# Interface variants of an antibody Fv against a DUF1844 domain-containing protein

The starting design is an antibody Fv that sits against a largely helical surface of its target, a DUF1844 domain-containing protein.

Target sequence: MSDDFLGDELDGSGHADGDSTALSEAQAALDDARRRIAEAPAQVVVVNHVMGLYELAAIHLSSTPPKLTEASLAIDAMAAIVERLGERLGEHTETMRDALGNIQMVFVALQSKQG

Starting design: VH: EVQLVESGGGLVQPGGSLRLSCAASGFLFQMHKMNWVRQAPGKGLEWVGEIKTQHSGFTTHYAESVKGRFTISRDDSKNSLYLQMNSLKTEDTAVYYCARQRIVLKSGGGNAQTVDPWGQGTTVTVSS VL: DIVMTQTPLSLSVTPGQPASISCKSSQSLYDSLWDTLLNWVLQKPGQSPQRLIYEVSNRASGVPDRFSGSGSGTDFTLKISRVEAEDVGVYYCMQLYSLITFGQGTKLEIK

The two are predicted to dock like this:
Amino acid sequence: MSDDFLGDELDGSGHADGDSTALSEAQAALDDARRRIAEAPAQVVVVNHVMGLYELAAIHLSSTPPKLTEASLAIDAMAAIVERLGERLGEHTETMRDALGNIQMVFVALQSKQG
Amino acid sequence: EVQLVESGGGLVQPGGSLRLSCAASGFLFQMHKMNWVRQAPGKGLEWVGEIKTQHSGFTTHYAESVKGRFTISRDDSKNSLYLQMNSLKTEDTAVYYCARQRIVLKSGGGNAQTVDPWGQGTTVTVSS
Amino acid sequence: DIVMTQTPLSLSVTPGQPASISCKSSQSLYDSLWDTLLNWVLQKPGQSPQRLIYEVSNRASGVPDRFSGSGSGTDFTLKISRVEAEDVGVYYCMQLYSLITFGQGTKLEIK
Repeated sequence: MSDDFLGDELDGSGHADGDSTALSEAQAALDDARRRIAEAPAQVVVVNHVMGLYELAAIHLSSTPPKLTEASLAIDAMAAIVERLGERLGEHTETMRDALGNIQMVFVALQSKQG
Repeated sequence: EVQLVESGGGLVQPGGSLRLSCAASGFLFQMHKMNWVRQAPGKGLEWVGEIKTQHSGFTTHYAESVKGRFTISRDDSKNSLYLQMNSLKTEDTAVYYCARQRIVLKSGGGNAQTVDPWGQGTTVTVSS
Repeated sequence: DIVMTQTPLSLSVTPGQPASISCKSSQSLYDSLWDTLLNWVLQKPGQSPQRLIYEVSNRASGVPDRFSGSGSGTDFTLKISRVEAEDVGVYYCMQLYSLITFGQGTKLEIK
């Protein structure tokens, strides 16, 4: 998930490098981003969000010392989505289950070392 | 700081065996698929094989040129990756690198895959 | 196996001039989850490989903005807008779509 995870934000390449041209390119990038979301299967969009939660958990687990409380929130959110949706994640189901299992196992290992 | 350090290279005769090690530090080793890549003298990069995580059953895949002769393993408790090389041939002479494969969260949204870091390499020479 | 074909295999460039390297894959590298699984790697003389560009066009940390990547599907290009002495080395395209395979490498030299 991007650093700006909220709805209408651009994930495209628009940037301000001139006055009216930069504004026109930003508007076109925004319109294009909305179109891609509207046309993409929801499954693909949901999987992208799940991988964002995975990365959030990984960031906190990689801290020195590990931020277990922060990581557990991201892991629990990821688990809730993956387990509830199951096969509705389509061709990405096994990848999501594998990612969830990995991050859960890392969490447990790090939790044991902080005991 | 994220580091990979290979060791165990050396001179060995054809038909011999050698075990390479790769020590990881600065990241959660057990979260990542790991790769071995080699480079014969004066040649380009050639992928040797991969090993997946414990959750994925430590599944391995190999380049056809080494299948049946090389075995990749890992010990997550030691942050270590291994390459067991058997029935070595002169064409196995190369610098051997380990490399981490990971997911990158993009600032614009979405996820990508990349390979970094690479170790410094360890040299294997197979010669009579 | 996905075959990656680089052209040219060798470049000799006057400092300050542009350079362009082509990489073609034997099949599309687009994935609905990962987008386009094409990376560029640089190996400077006497050094190990290092990440240069990921997902076609994203520069790794510390890579100067004179490096740019582009392309889609099966056709990819790495460009250096103004070659500097520190850019010498061998450039590889690398696909992550199915296992890993590399292009043959393009050796960049200063003339």

All structures and binding outcomes here are computed, with no measurements behind them. Numbering is sequential along each chain rather than by an antibody scheme. Binder residues are marked VH or VL, and unmarked residues belong to the target.

In CDR-H1, VH Leu28, Gln30 and Met31 gather around Val106. In CDR-H2, VH Thr53, Gln54 and His55 cover the helix from Asp98 to Met105. CDR-H3 reaches Phe5, Met51, Tyr54 and Glu55, while CDR-L1 meets Val47, Glu91 and His92. Each round mutates the best design so far, called the parent.

## 1. VH L28F and VH T53H

The complex bearing VH L28F and VH T53H is predicted to be looser than the parent's. VH Leu28 lies against Leu61, Val106 and Leu110, and VH Thr53 hydrogen-bonds to Asn102. Rings may crowd either site, but the variant has no reliable pose and the two effects cannot be separated.

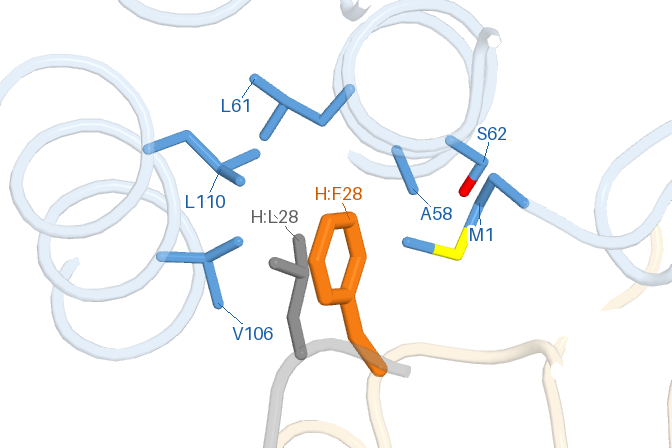
VH L28F, with the old side chain gray, the new one orange, and target residues including Leu61, Val106 and Leu110 blue. Each close-up shows one of several predicted models, with close polar atoms joined by dashes; the description keeps to bonds found in a majority of the models.

## 2. VH N111F

Should VH N111F be adopted, the target is expected to be held about as tightly. Asparagine touches Met51, whereas phenylalanine also reaches Asn48 and Glu55. The pose shifts and VH Leu28 leaves Leu110, which may cancel the gain. The parent stays.

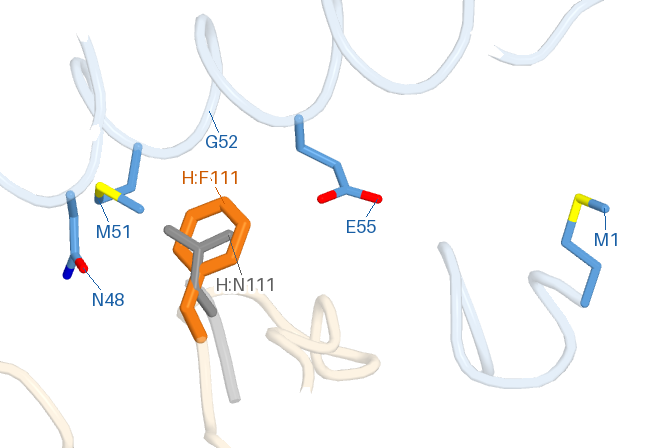
VH N111F beside Asn48, Met51, Gly52 and Glu55.

## 3. VH M31L

Under VH M31L, predicted binding is better, and the variant becomes the parent. Leucine keeps methionine's contacts with Ala58, Ile103 and Val106 but gives up Tyr54. The pose shifts, and VH Thr53 loses its hydrogen bond to Asn102. These losses do not explain the gain, although a less flexible side chain may cost less to order against this nonpolar patch.

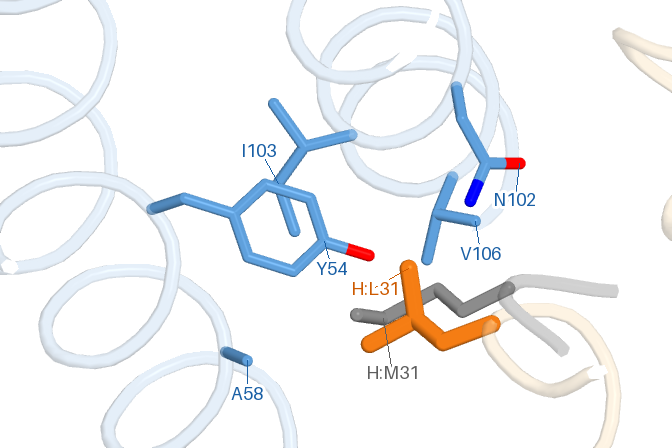
VH M31L among Tyr54, Ala58, Ile103 and Val106.

## 4. VH Q30R and VH H55T

With VH Q30R and VH H55T introduced, predicted affinity falls. In the parent, VH Gln30 touches Val106, and VH His55 lies along Asp98, Gly101 and Asn102, hydrogen-bonding to the Asp98 backbone. The variant cannot be placed with confidence. Threonine may be too short to cover this stretch, or arginine's charge may be unwelcome near Val106.

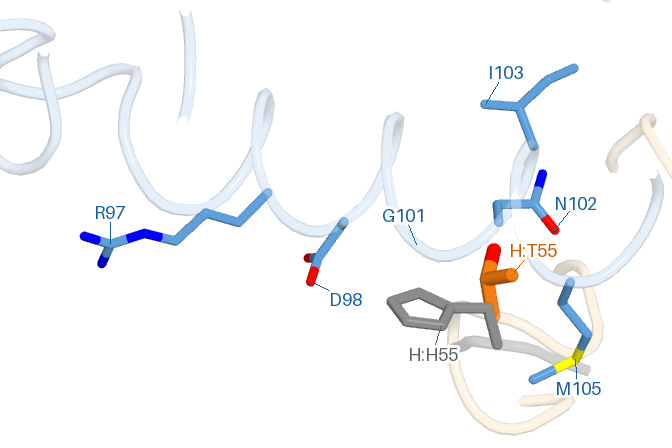
VH H55T laid onto the parent's pose, near Asp98, Gly101 and Asn102.

## 5. VH L31I and VL S32G

Carrying VH L31I and VL S32G, the binder forms a weaker predicted interaction than the parent, and its pose is uncertain. Isoleucine branches nearer the backbone and may fit less well against Ala58, Ile103 and Val106. Glycine removes the hydroxyl of VL Ser32, a residue that hydrogen-bonds to Glu91 and His92. Either change could be responsible.

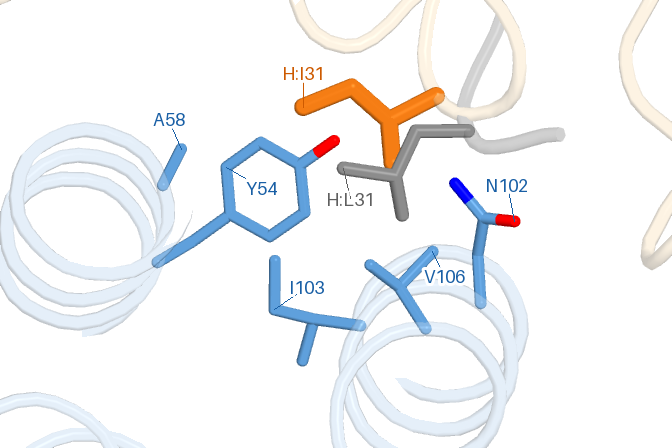
VH L31I near Ala58, Ile103 and Val106.

## 6. VH N111W

The complex bearing VH N111W is predicted to be far tighter, and the mutation is carried forward. In this parent, VH Asn111 touches Met51 and hydrogen-bonds to the Asn48 backbone. Tryptophan preserves both interactions while spreading over Asn48, Gly52 and Glu55. As the pose shifts, VH Thr53 regains its bond to Asn102 and VH Leu105 leaves Glu55.

Gly52 has no side chain, which plausibly leaves room for a broad ring on the helix. The indole can also donate a hydrogen bond. This may explain its advantage over phenylalanine, although that residue was tried in a different parent.

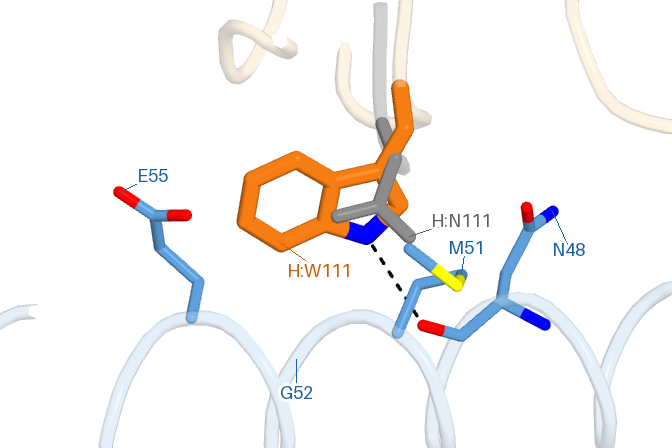
VH N111W beside Asn48, Met51, Gly52 and Glu55.

## 7. VL L33K

Should VL L33K be adopted, the target is expected to be held far more weakly. Leucine rests on Val47, whereas lysine only grazes Glu91, Glu94 and Thr95. The pose shifts and VH contacts rearrange: some form, but VH Leu28 loses Leu110, VH Leu31 loses Val106 and VH His55 loses Asp98. Proximity to acidic residues apparently cannot replace the hydrophobic contact.

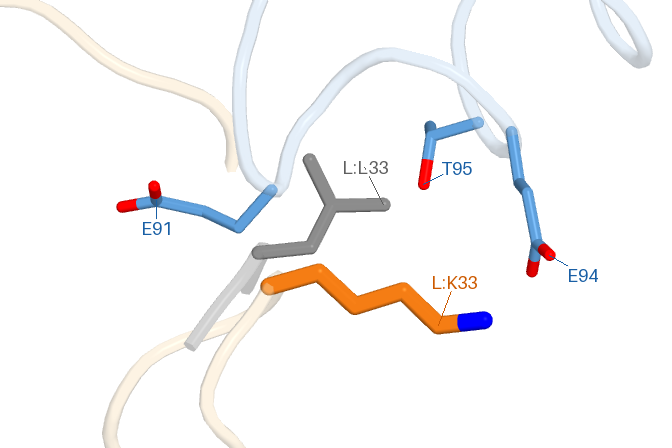
VL L33K near Glu91, Glu94 and Thr95, with the parent laid onto the new pose.

## 8. VH H55L and VL S32H

Under VH H55L and VL S32H, predicted binding is far worse, and no dependable pose emerges. Leucine replaces a polar ring lying on Asp98, Gly101 and Asn102, while histidine adds bulk where serine bonds to Glu91 and His92. Either polar site, or both, may be disrupted.

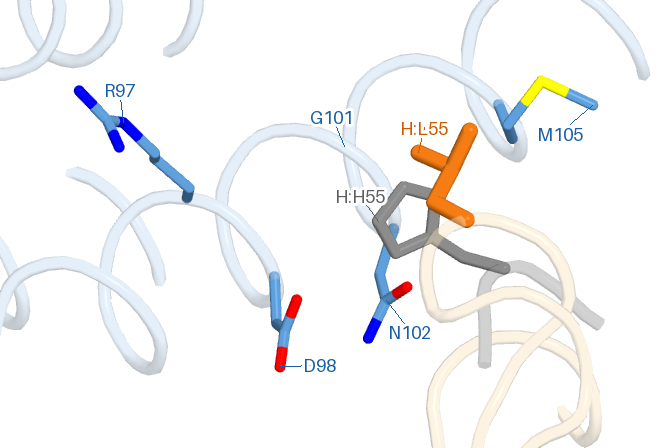
VH H55L near Asp98, Gly101 and Asn102.

## 9. VL L37N

With VL L37N introduced, predicted affinity holds roughly steady. Neither leucine nor asparagine makes lasting contact with the target, which probably explains the tolerance. The parent is retained.

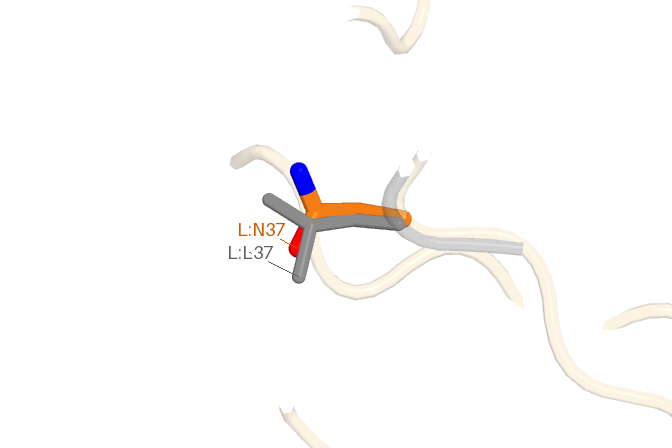
VL L37N, with no target residue close enough to be drawn.

## 10. VH L31K and VH I103L

Carrying VH L31K and VH I103L, the binder forms a far weaker predicted interaction than the parent. VH Leu31 sits against the target's Ile103 and Val106, with its backbone bonded to Asn102, and VH Ile103 touches Tyr54. Burying a charge in the nonpolar patch is a plausible cause, but the pose is unresolved and the CDR-H3 change may contribute.

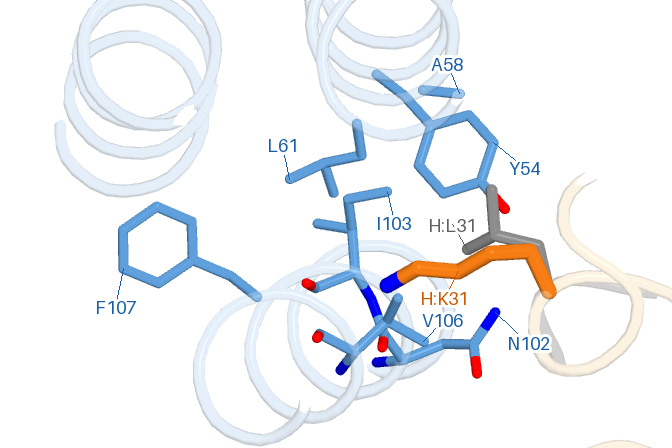
VH L31K laid onto the parent's pose, near the target's Ala58, Ile103 and Val106.

## 11. VL L33Q and VL W34F

The complex bearing VL L33Q and VL W34F is predicted to be far looser than the parent's. Glutamine makes the partner of Val47 polar, and phenylalanine shrinks a ring that only brushes Met51. Round 7 suggests that losing the leucine matters, but this paired change yields no trustworthy pose and cannot confirm it.

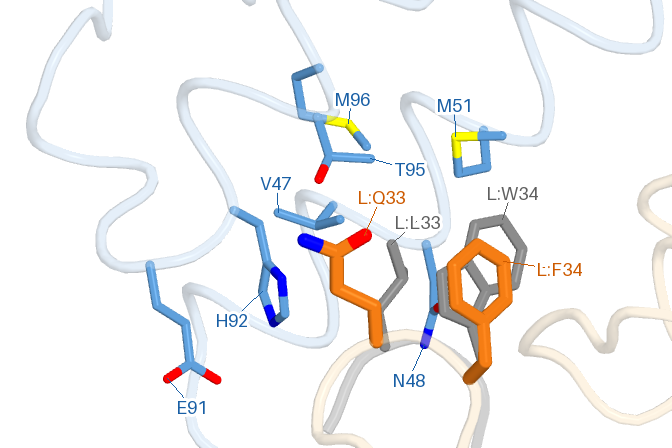
VL L33Q and VL W34F laid onto the parent's pose, near Val47, Met51 and His92.

## 12. VL S32W

Should VL S32W be adopted, the target is expected to be held more weakly. Tryptophan retains hydrogen bonds to Glu91 and His92 and adds packing against them and against Val44 and Val47. However, VL Asp31 approaches the like-charged Glu91, VH Thr53 loses its bond to Asn102, and VH Ile103 trades Tyr54 for Met51. These wider changes seem to outweigh the local gain.

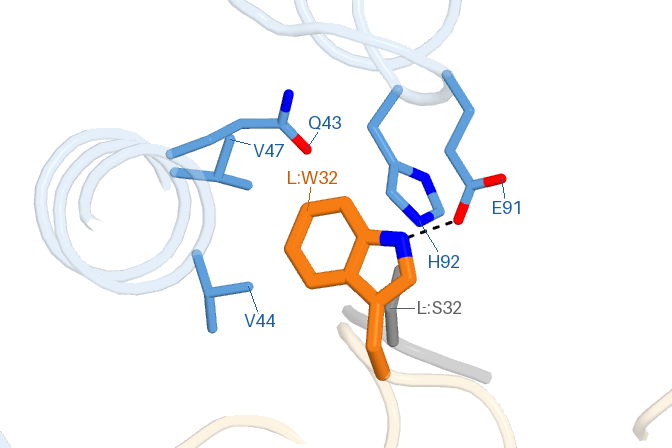
VL S32W beside Val44, Val47, Glu91 and His92.

## 13. VL S32R

Under VL S32R, predicted binding is far worse. Arginine forms a salt bridge with Glu91, but the hydrogen bond to His92 disappears and the pose shifts. Complementary charge appears to matter less here than serine's compact fit.

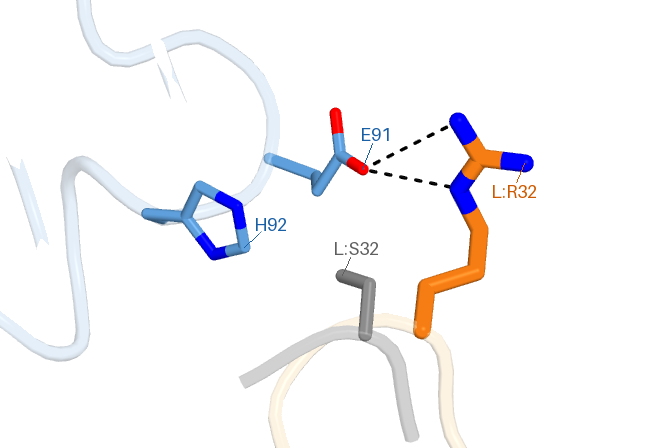
VL S32R beside Glu91 and His92.

## 14. VH H32F and VL D35G

With VH H32F and VL D35G introduced, predicted affinity rises, and both are carried forward. Neither position contacts the target consistently before or after, and VH Leu31 loses Val106, so the contacts do not explain the gain. Altered loop conformation or less negative charge near an acidic target might help, but neither mutation can be credited alone.

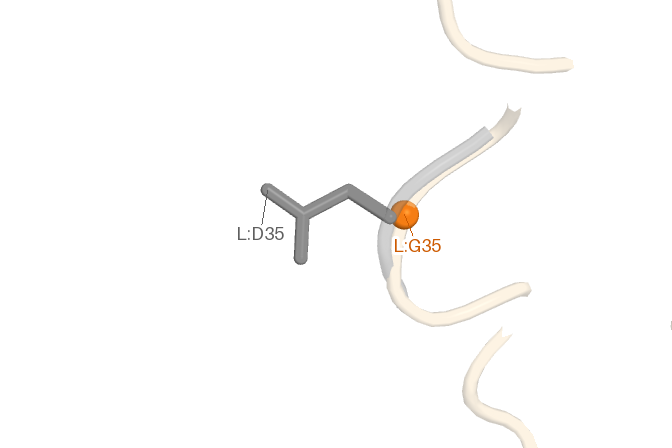
VL D35G, with no target residue near enough to be drawn.

## 15. VH L28F and VH W111P

Carrying VH L28F and VH W111P, the binder forms a far weaker predicted interaction than the parent and has no well-defined pose. Proline can neither donate a hydrogen bond to Asn48 nor match tryptophan's spread across Met51, Gly52 and Glu55. Phenylalanine may crowd Leu61, Val106 and Leu110, though, as in round 1, its effect is not isolated.

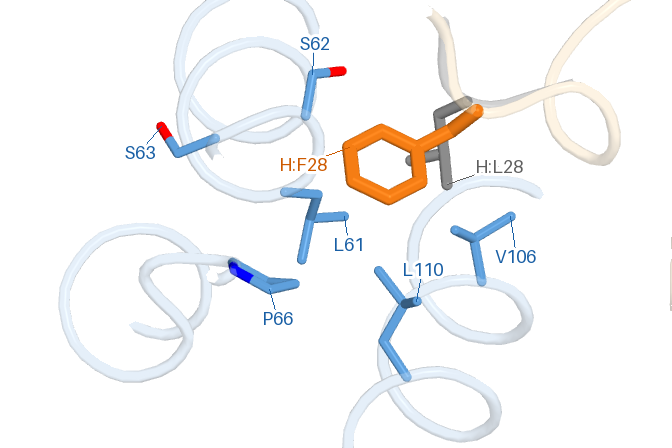
VH L28F laid onto the parent's pose, near Leu61, Val106 and Leu110.

## The resulting design and the target's preferences

The best design comes from round 14. It carries VH M31L, VH H32F, VH N111W and VL D35G, has a confidently modelled interface, and is predicted to bind far better than the start.

Final design: VH: EVQLVESGGGLVQPGGSLRLSCAASGFLFQLFKMNWVRQAPGKGLEWVGEIKTQHSGFTTHYAESVKGRFTISRDDSKNSLYLQMNSLKTEDTAVYYCARQRIVLKSGGGWAQTVDPWGQGTTVTVSS VL: DIVMTQTPLSLSVTPGQPASISCKSSQSLYDSLWGTLLNWVLQKPGQSPQRLIYEVSNRASGVPDRFSGSGSGTDFTLKISRVEAEDVGVYYCMQLYSLITFGQGTKLEIK

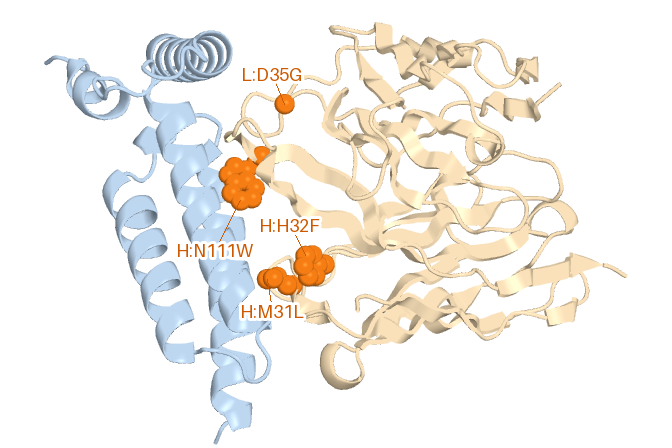
The final complex, with the target pale blue, the binder pale orange, and side chains that differ from the start as orange spheres.

The predictions most clearly favor tryptophan at VH 111, covering the helix around Met51 and Gly52 while bonding to the Asn48 backbone. They also favor leucine at VH 31 against the target's Ala58 and Ile103, leucine at VL 33 against Val47, and a small hydrogen-bonding serine at VL 32 beside Glu91 and His92.

Other preferences rest only on paired mutations. These support keeping aliphatic VH Leu28 on Leu61, Val106 and Leu110, VH Ile103 on Tyr54, and polar VH Thr53 and VH His55 around Asn102. VH Phe32 and VL Gly35 are favored together, without steady target contact.

The predictions disfavor bulk at VL 32, charged or polar replacements for the interface leucines, and probably proline at VH 111. An added contact or salt bridge is best judged by how well the rest of the interface survives it.